The target is a TrkA family potassium uptake protein from Phoenicibacter congonensis, or possibly one domain of it.

Target sequence: MSNIIVIGCGRVGSQLAEGLSLQGHNVSCIDKNLSSFDALGSDFNGIKVLGLGFDVDTLEKAGSDDADIVVACTQSDNVNLMCCEVAKRLCDVDRVIARLYNPTRLEVYEKLGIDYICGTTLIAKAIMKKVEKTCM

Starting binder, an 86-residue minibinder: MTDQENYEVLAVLLQRYIDTLDEISDADLSGEELARRVNRLIGNVQRTKAEVAKKPGPKMKIMVKMLGLFHAIERVSKGVLAARRA

Modelled complex:
């Protein structure tokens, strides 16, 4: 059981938050838009925090003092970097993970020391595996 | 101006810097034009940091938080600039 903050309650963030809640983790979700929380179903029993994910006060309301992991899943690569930078350096969260949309920005994440998952690269790899199986 | 009002003004400015960086990053700019705009943003952030640092405020905790946030956006902006050259 871990204390997890998910920033960005869009398609990826809401699925992540719901799945982690079902696994028995303590999950807080941060989004700047109240309507984004409508994507969270009844399986999510964590807290919802309205605010900006790089705002230290919002992160504190979401439980950053006790957070094991912060995951930034907004639609902006630079917002995700900012959220993770603030969580790591100002809130002392040891583990931060940022969603990365544009793979040409990989070097920015690496230079800042921010762990990431690039969805575009993962999808391309998965499709390549299916193509290779068919072409065998 | 109260400490809360100062924080709110600086928070609006921080959001403006992040929005500007997003606009630059999403535009289809030449490397030279991108570098010019990011360097201007970095300069603005550095001036804001210097202004915040000059004012010994009665609520040092709030000002330390704001300096940290502006340092974070400066680091992100410099990362964008460095990656442009790769």

The site spans loop residues, including F54, D55 and S76, and helical surfaces around V56, D57, N78 to L90 and R105 to L112. The starting binder has no reliable pose on the target. All structures here are predictions, and the binding outcomes are computed from them rather than measured. Each mutant is made from the running best and compared with it.

## Mutant 1: L14V and A72M

Together, L14V and A72M are predicted to improve binding greatly. The binder now takes a defined pose, with V14 on helix 1 against the target's F54, and M72 on helix 3 lying across the target's M82, E85, V86, R89 and L90. Methionine's long, flexible side chain plausibly fills a greasy patch beyond alanine's reach, though the credit cannot be divided between the mutations. Both are carried forward in the new running best.

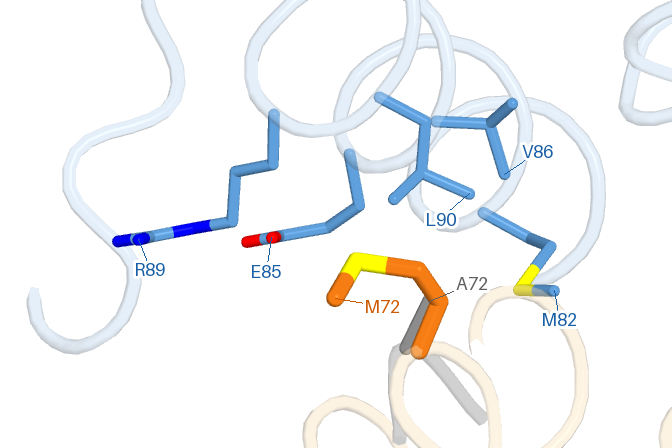
A72M beside target M82, E85, V86, R89 and L90, with the old side chain gray, the new one orange and target residues blue. In every panel, a dashed line is a polar contact in that particular model; some don't hold up in repeat predictions, and the text doesn't count them.

## Mutant 2: R75Y

R75Y, on helix 3, is predicted to be harmful. The arginine forms a salt bridge with the target's E85 while resting against the like-charged R89. Tyrosine gives up the bridge, touches E85, R89 and L112, and hydrogen bonds to R89. Those contacts look reasonable, but a rigid ring may sit awkwardly here. R75 stays.

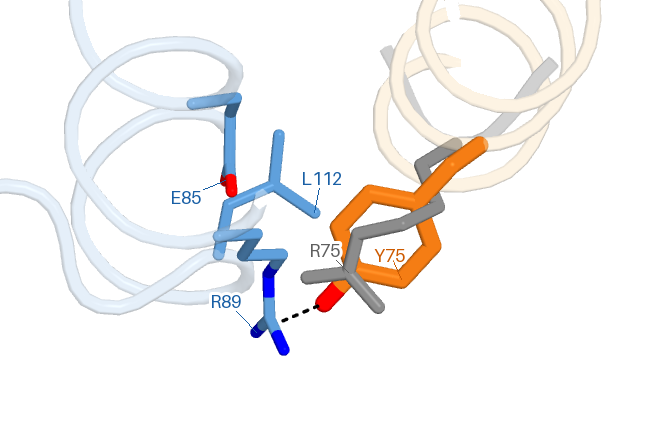
R75Y with target E85, R89 and L112.

## Mutant 3: Q15H and V80I

Combining Q15H on helix 1 with V80I on helix 3 is predicted to impair binding severely. Each position keeps its target partner, F54 and V108 respectively. Elsewhere, binder L21 leaves the target's N78 and binder V76 leaves M82. The bulkier side chains may shift the helices, but neither can be singled out, and both are dropped.

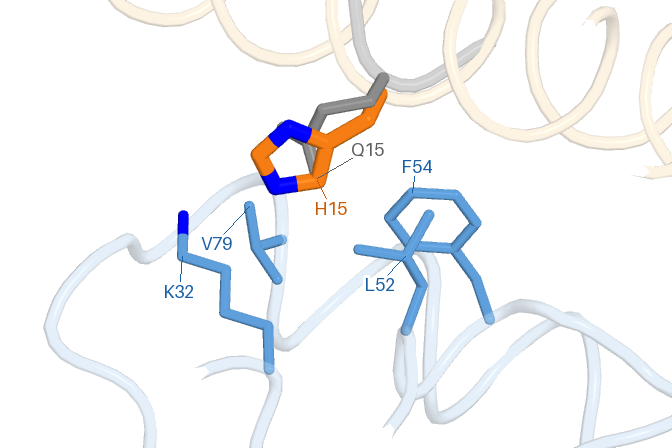
Q15H with target K32, L52, F54 and V79.

## Mutant 4: A11Y and I18T

A11Y and I18T, both on helix 1, are predicted to be very harmful. No credible pose remains. In the running best, A11 only grazes the target's L52 and F54, while I18 nestles among F54, N78, V79 and M82. Threonine would put a smaller, polar group in that largely hydrophobic spot, and tyrosine may crowd the loop. Either could be responsible, and neither is kept.

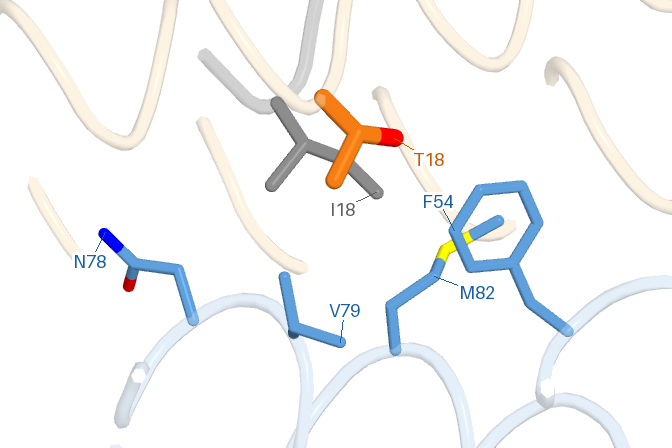
I18T with target F54, N78, V79 and M82.

## Mutant 5: Y7R and A11R

The helix 1 pair Y7R and A11R is predicted to impair binding. Y7 lies against the target's D55, hydrogen bonding to it and to the backbone of V56. R7 instead makes salt bridges with D57 and E60, and R11 makes one with D55.

The charges match, but the interface rearranges. Binder L10, V14 and V76 pick up hydrophobic contacts, while binder D22 loses its hydrogen bond to S76, K65 its bridge to D57, and L69 its contact with F54. Exposed salt bridges often yield little because water competes for the charges, and these apparently fail to repay the losses. The running best is unchanged.

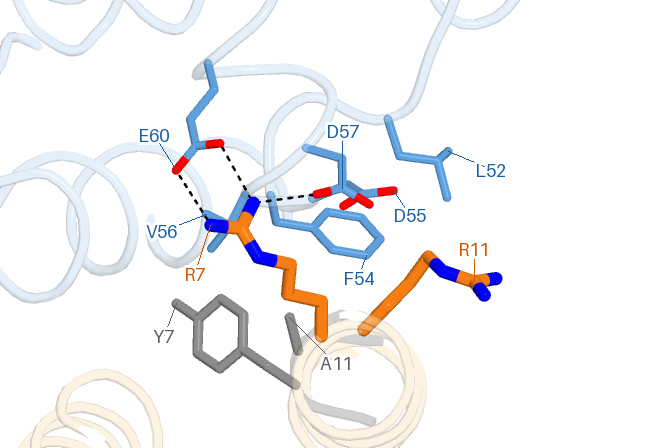
Y7R and A11R, with the old binder laid onto the new pose, near target L52, F54, D55, V56, D57 and E60.

## Mutant 6: Q15A

Q15A is predicted to be harmless, leaving binding about level. Alanine still reaches the target's F54 from helix 1, which suggests that glutamine's amide contributes little. Binder S25 gains a hydrogen bond to the target's N78, while binder L69 loses touch with F54. With no clear advantage to the mutation, Q15 remains.

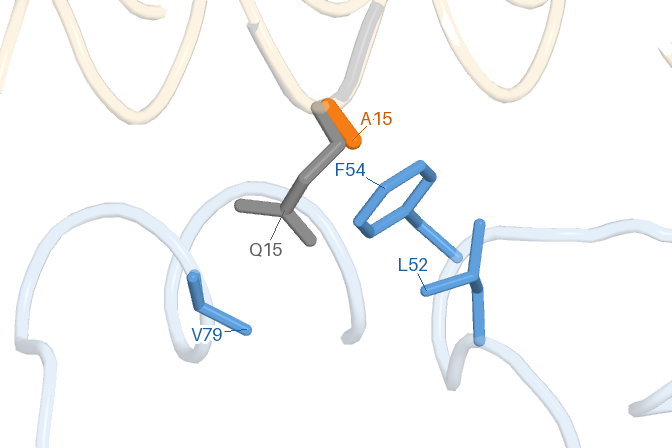
Q15A with target L52, F54 and V79.

## Mutant 7: G68F

On helix 3, G68F is predicted to impair binding. Glycine hardly meets the target's L90, whereas phenylalanine presses on both R89 and L90. At the same time, binder M72 loses L90 and binder R75 stops packing against R89. The ring seems to take over surface that its neighbours already use, and G68 is retained.

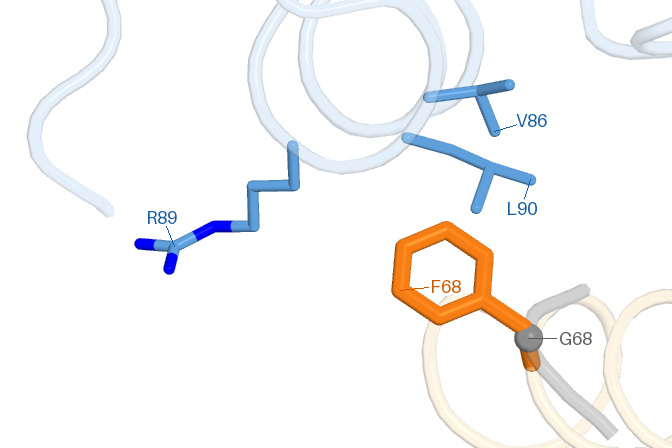
G68F with target V86, R89 and L90.

## Mutant 8: K65M and L69Q

K65M with L69Q, both on helix 3, is predicted to be strongly harmful. Methionine preserves lysine's contact with the target's V56 but cannot make its salt bridge to D57. Glutamine trades leucine's packing against the target's F54 for a hydrogen bond to that residue's backbone. Losing a charge pair and making a hydrophobic contact polar could each cost something. Both mutations are discarded.

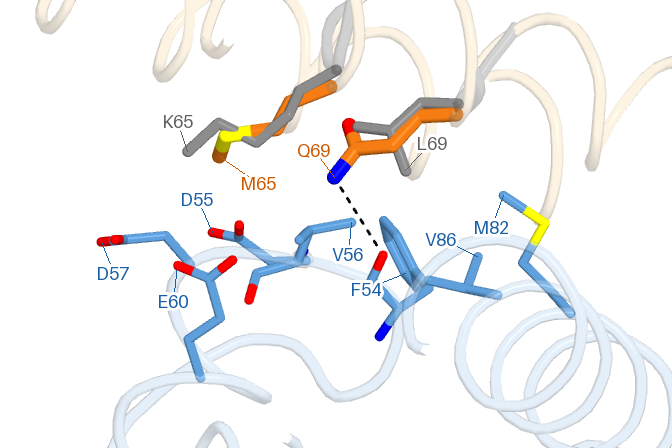
L69Q and K65M with target F54, D55, V56, D57, E60, M82 and V86.

## Mutant 9: D22N and S25Y

A large loss of binding is predicted for D22N with S25Y, on helix 1. The binder no longer settles into a dependable pose. D22 normally hydrogen bonds to the target's S76 and N78, and S25 just brushes N78 and R105. A neutral amide may be a poorer acceptor than the carboxylate, or tyrosine may be too big; the pair cannot tell us which. Neither goes forward.

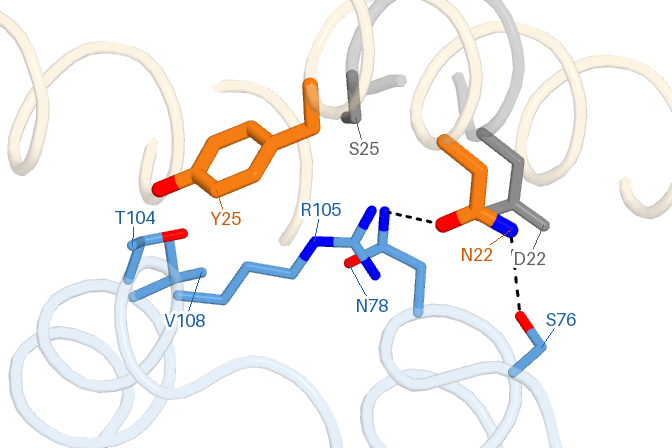
D22N and S25Y with target S76, N78, T104, R105 and V108.

## Mutant 10: S25W and A82D

S25W on helix 1 and A82D on helix 3 are together predicted to be harmful. Tryptophan spreads over the target's N78, R105 and V108, far beyond serine's light touch. Aspartate comes closer to the target's K111 than alanine does, though without forming a salt bridge. The added contacts do not explain the decline, and the running best stands.

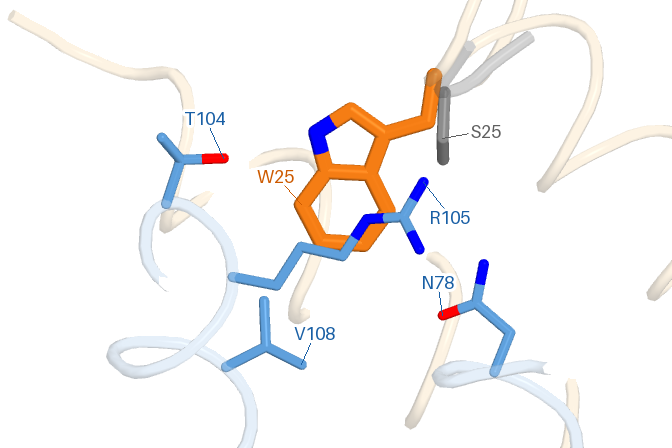
S25W with target N78, T104, R105 and V108.

## Mutant 11: R75N

R75N is predicted to leave binding essentially unchanged. Asparagine only skims the target's E85 and L112, so both the salt bridge to E85 and the repulsion from R89 disappear, perhaps cancelling out. The bridge is evidently dispensable, which makes the ring a likelier cause of tyrosine's poor showing. R75 is kept.

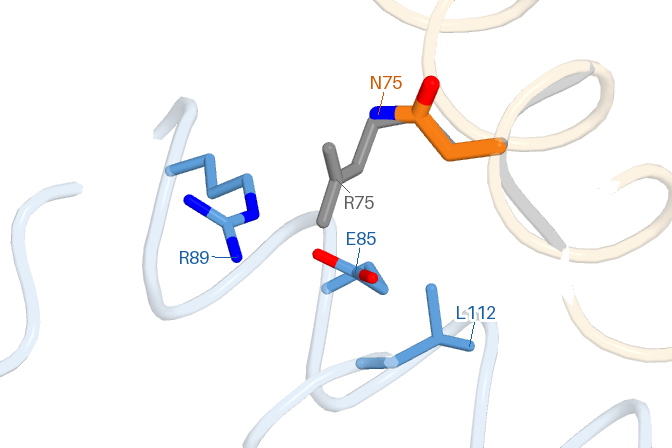
R75N with target E85, R89 and L112.

## Mutant 12: R75K

The conservative mutation R75K is predicted to be harmless too. Lysine keeps the bridge to the target's E85 and the unfavourable closeness to R89, and now rests on E85 and L112. Much the same electrostatic balance seems to give much the same result, so arginine stays.

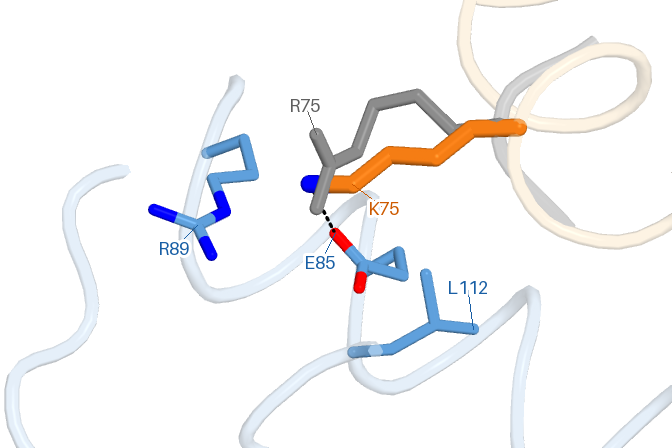
R75K with target E85, R89 and L112.

## Mutant 13: M72H

M72H is predicted to impair binding. Histidine still contacts the target's M82, E85, R89 and L90, and adds a hydrogen bond to E85, but misses V86. Binder R75 shifts from R89 to L112, and binder A83 leaves V108. This single mutation suggests that the patch values flexible, nonpolar coverage over an extra hydrogen bond. M72 remains.

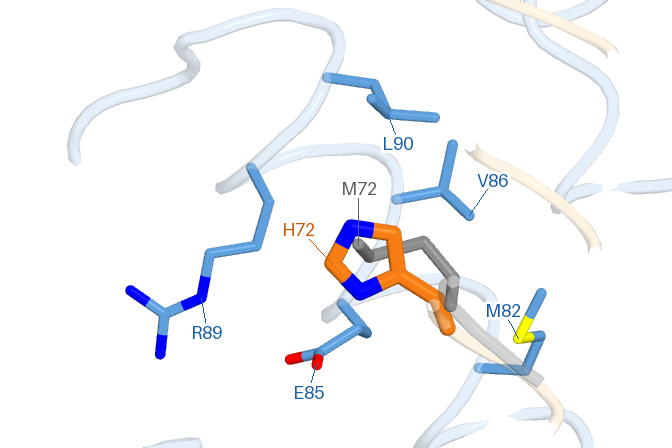
M72H with target M82, E85, V86, R89 and L90.

## Mutant 14: R47K and G68Q

Pairing R47K with G68Q is predicted to be harmful. Position 47, on helix 2, has no consistent target contact with either side chain. Glutamine at 68 reaches the target's L90, which glycine scarcely does. As with phenylalanine, filling this space accompanies a poorer result, although an indirect effect of R47K cannot be excluded. Both are left behind.

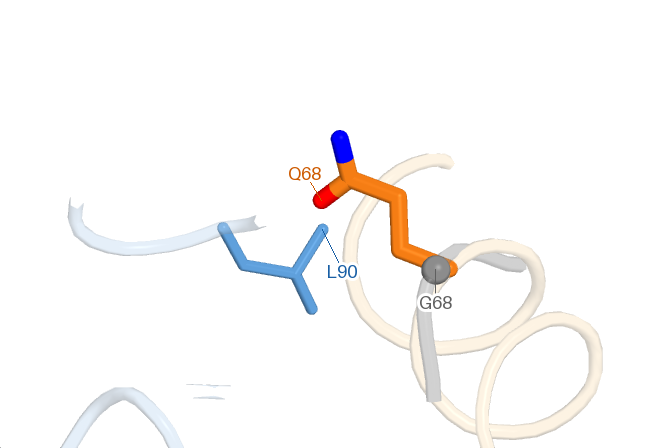
G68Q with target L90.

## Mutant 15: S25A and M72K

S25A and M72K are jointly predicted to impair binding badly. The defined pose is lost. Alanine removes a hydroxyl near the target's N78 and R105, while lysine brings a positive charge to the patch formed by M82, V86 and L90, next to R89. Given the histidine result, M72K is the likelier cause, but it is not isolated. The running best holds.

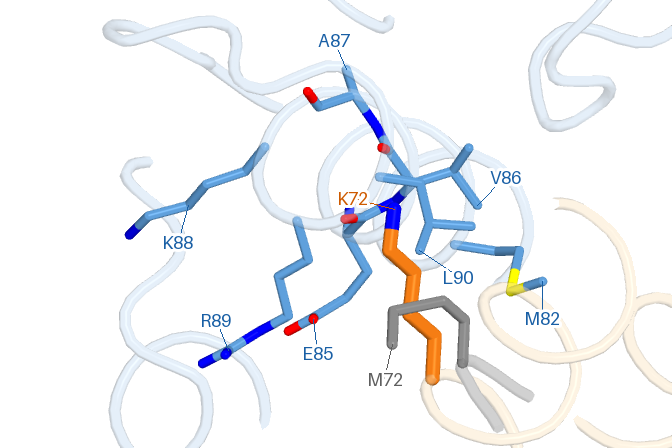
M72K, with the mutant laid onto the earlier design's pose, near target M82, E85, V86, A87, K88, R89 and L90.

## Mutant 16: G79S

G79S, on helix 3, is predicted to be helpful. Glycine grazes only the target's V108, whereas serine lightly touches L81, R105, V108 and L112. Binder S25 gains a hydrogen bond to N78, while binder D26 loses a salt bridge to R105, V80 leaves V108 and A83 leaves E107. These mixed changes offer no clear explanation, though serine may fill a small gap or steady the helix better than glycine. This mutant becomes the running best.

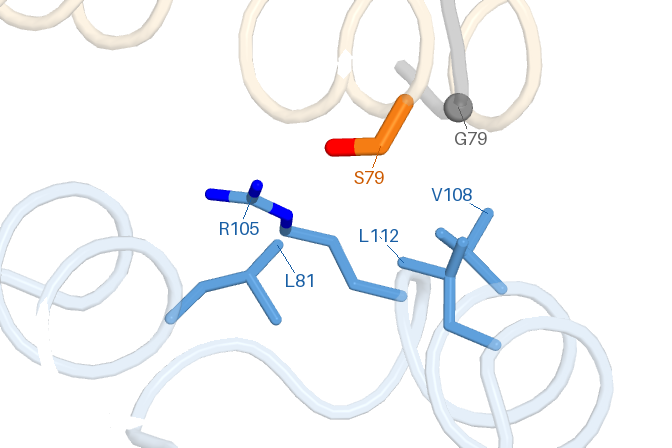
G79S with target L81, R105, V108 and L112.

## Mutant 17: V14L and M66Q

V14L with M66Q is predicted to be very harmful. Restoring leucine on helix 1 keeps the contact with the target's F54 and adds M82; position 66 on helix 3 has no steady contact before or after. Binder L69 moves from F54 to V86, Q4 loses its hydrogen bond to D57, and Y7 its bond to the V56 backbone. New salt bridges from binder D26 to R105 and K65 to E60 do not make up for it. Leucine may crowd F54, though M66Q could act through the binder's fold. Neither is adopted.

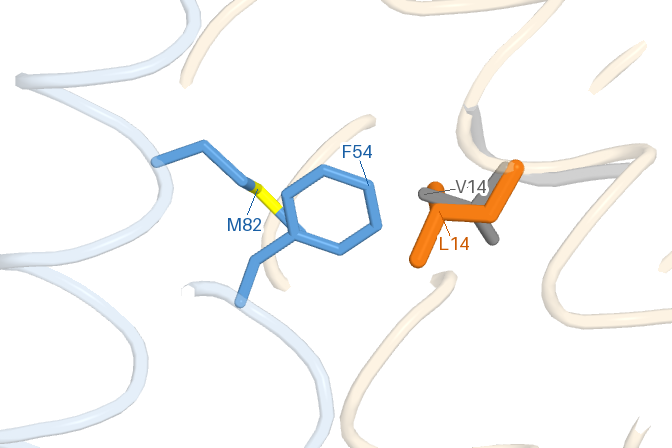
V14L with target F54 and M82.

## What the target wants

The best design overall is mutant 16, carrying L14V, A72M and G79S. It has a confidently modelled interface and is predicted to bind far better than the start.

Final sequence: MTDQENYEVLAVLVQRYIDTLDEISDADLSGEELARRVNRLIGNVQRTKAEVAKKPGPKMKIMVKMLGLFHMIERVSKSVLAARRA

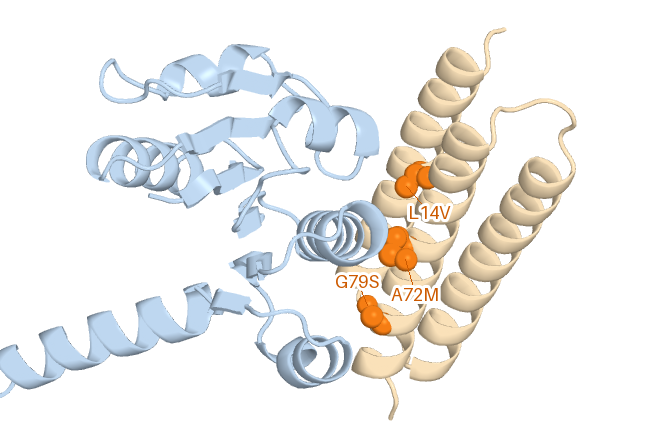
The final complex, with the target pale blue, the binder pale orange and side chains that differ from the start as orange spheres.

The predictions favor a hydrophobic centre supplied by binder helices 1 and 3. V14, I18 and L69 gather around the target's F54, while I18, I73 and V76 meet M82. M72 extends this across V86 and L90, where a long, flexible, nonpolar side chain appears to suit best.

Around that centre, they favor keeping the polar contacts: binder Q4 and K65 to the target's D57, Y7 to D55 and the V56 backbone, D22 to S76 and N78, and S25 to N78. Evidence for these, and for positions 14, 18 and 69, comes from paired mutations or contacts alone, so their individual worth is uncertain.

Small residues are favored at binder positions 68 (glycine) and 79 (serine). Position 15 tolerates alanine, and 75 accepts arginine, lysine or asparagine. The predictions argue against bulky rings at 68 or 75, polar replacements in the hydrophobic centre, and extra salt bridges or packing that displace existing contacts.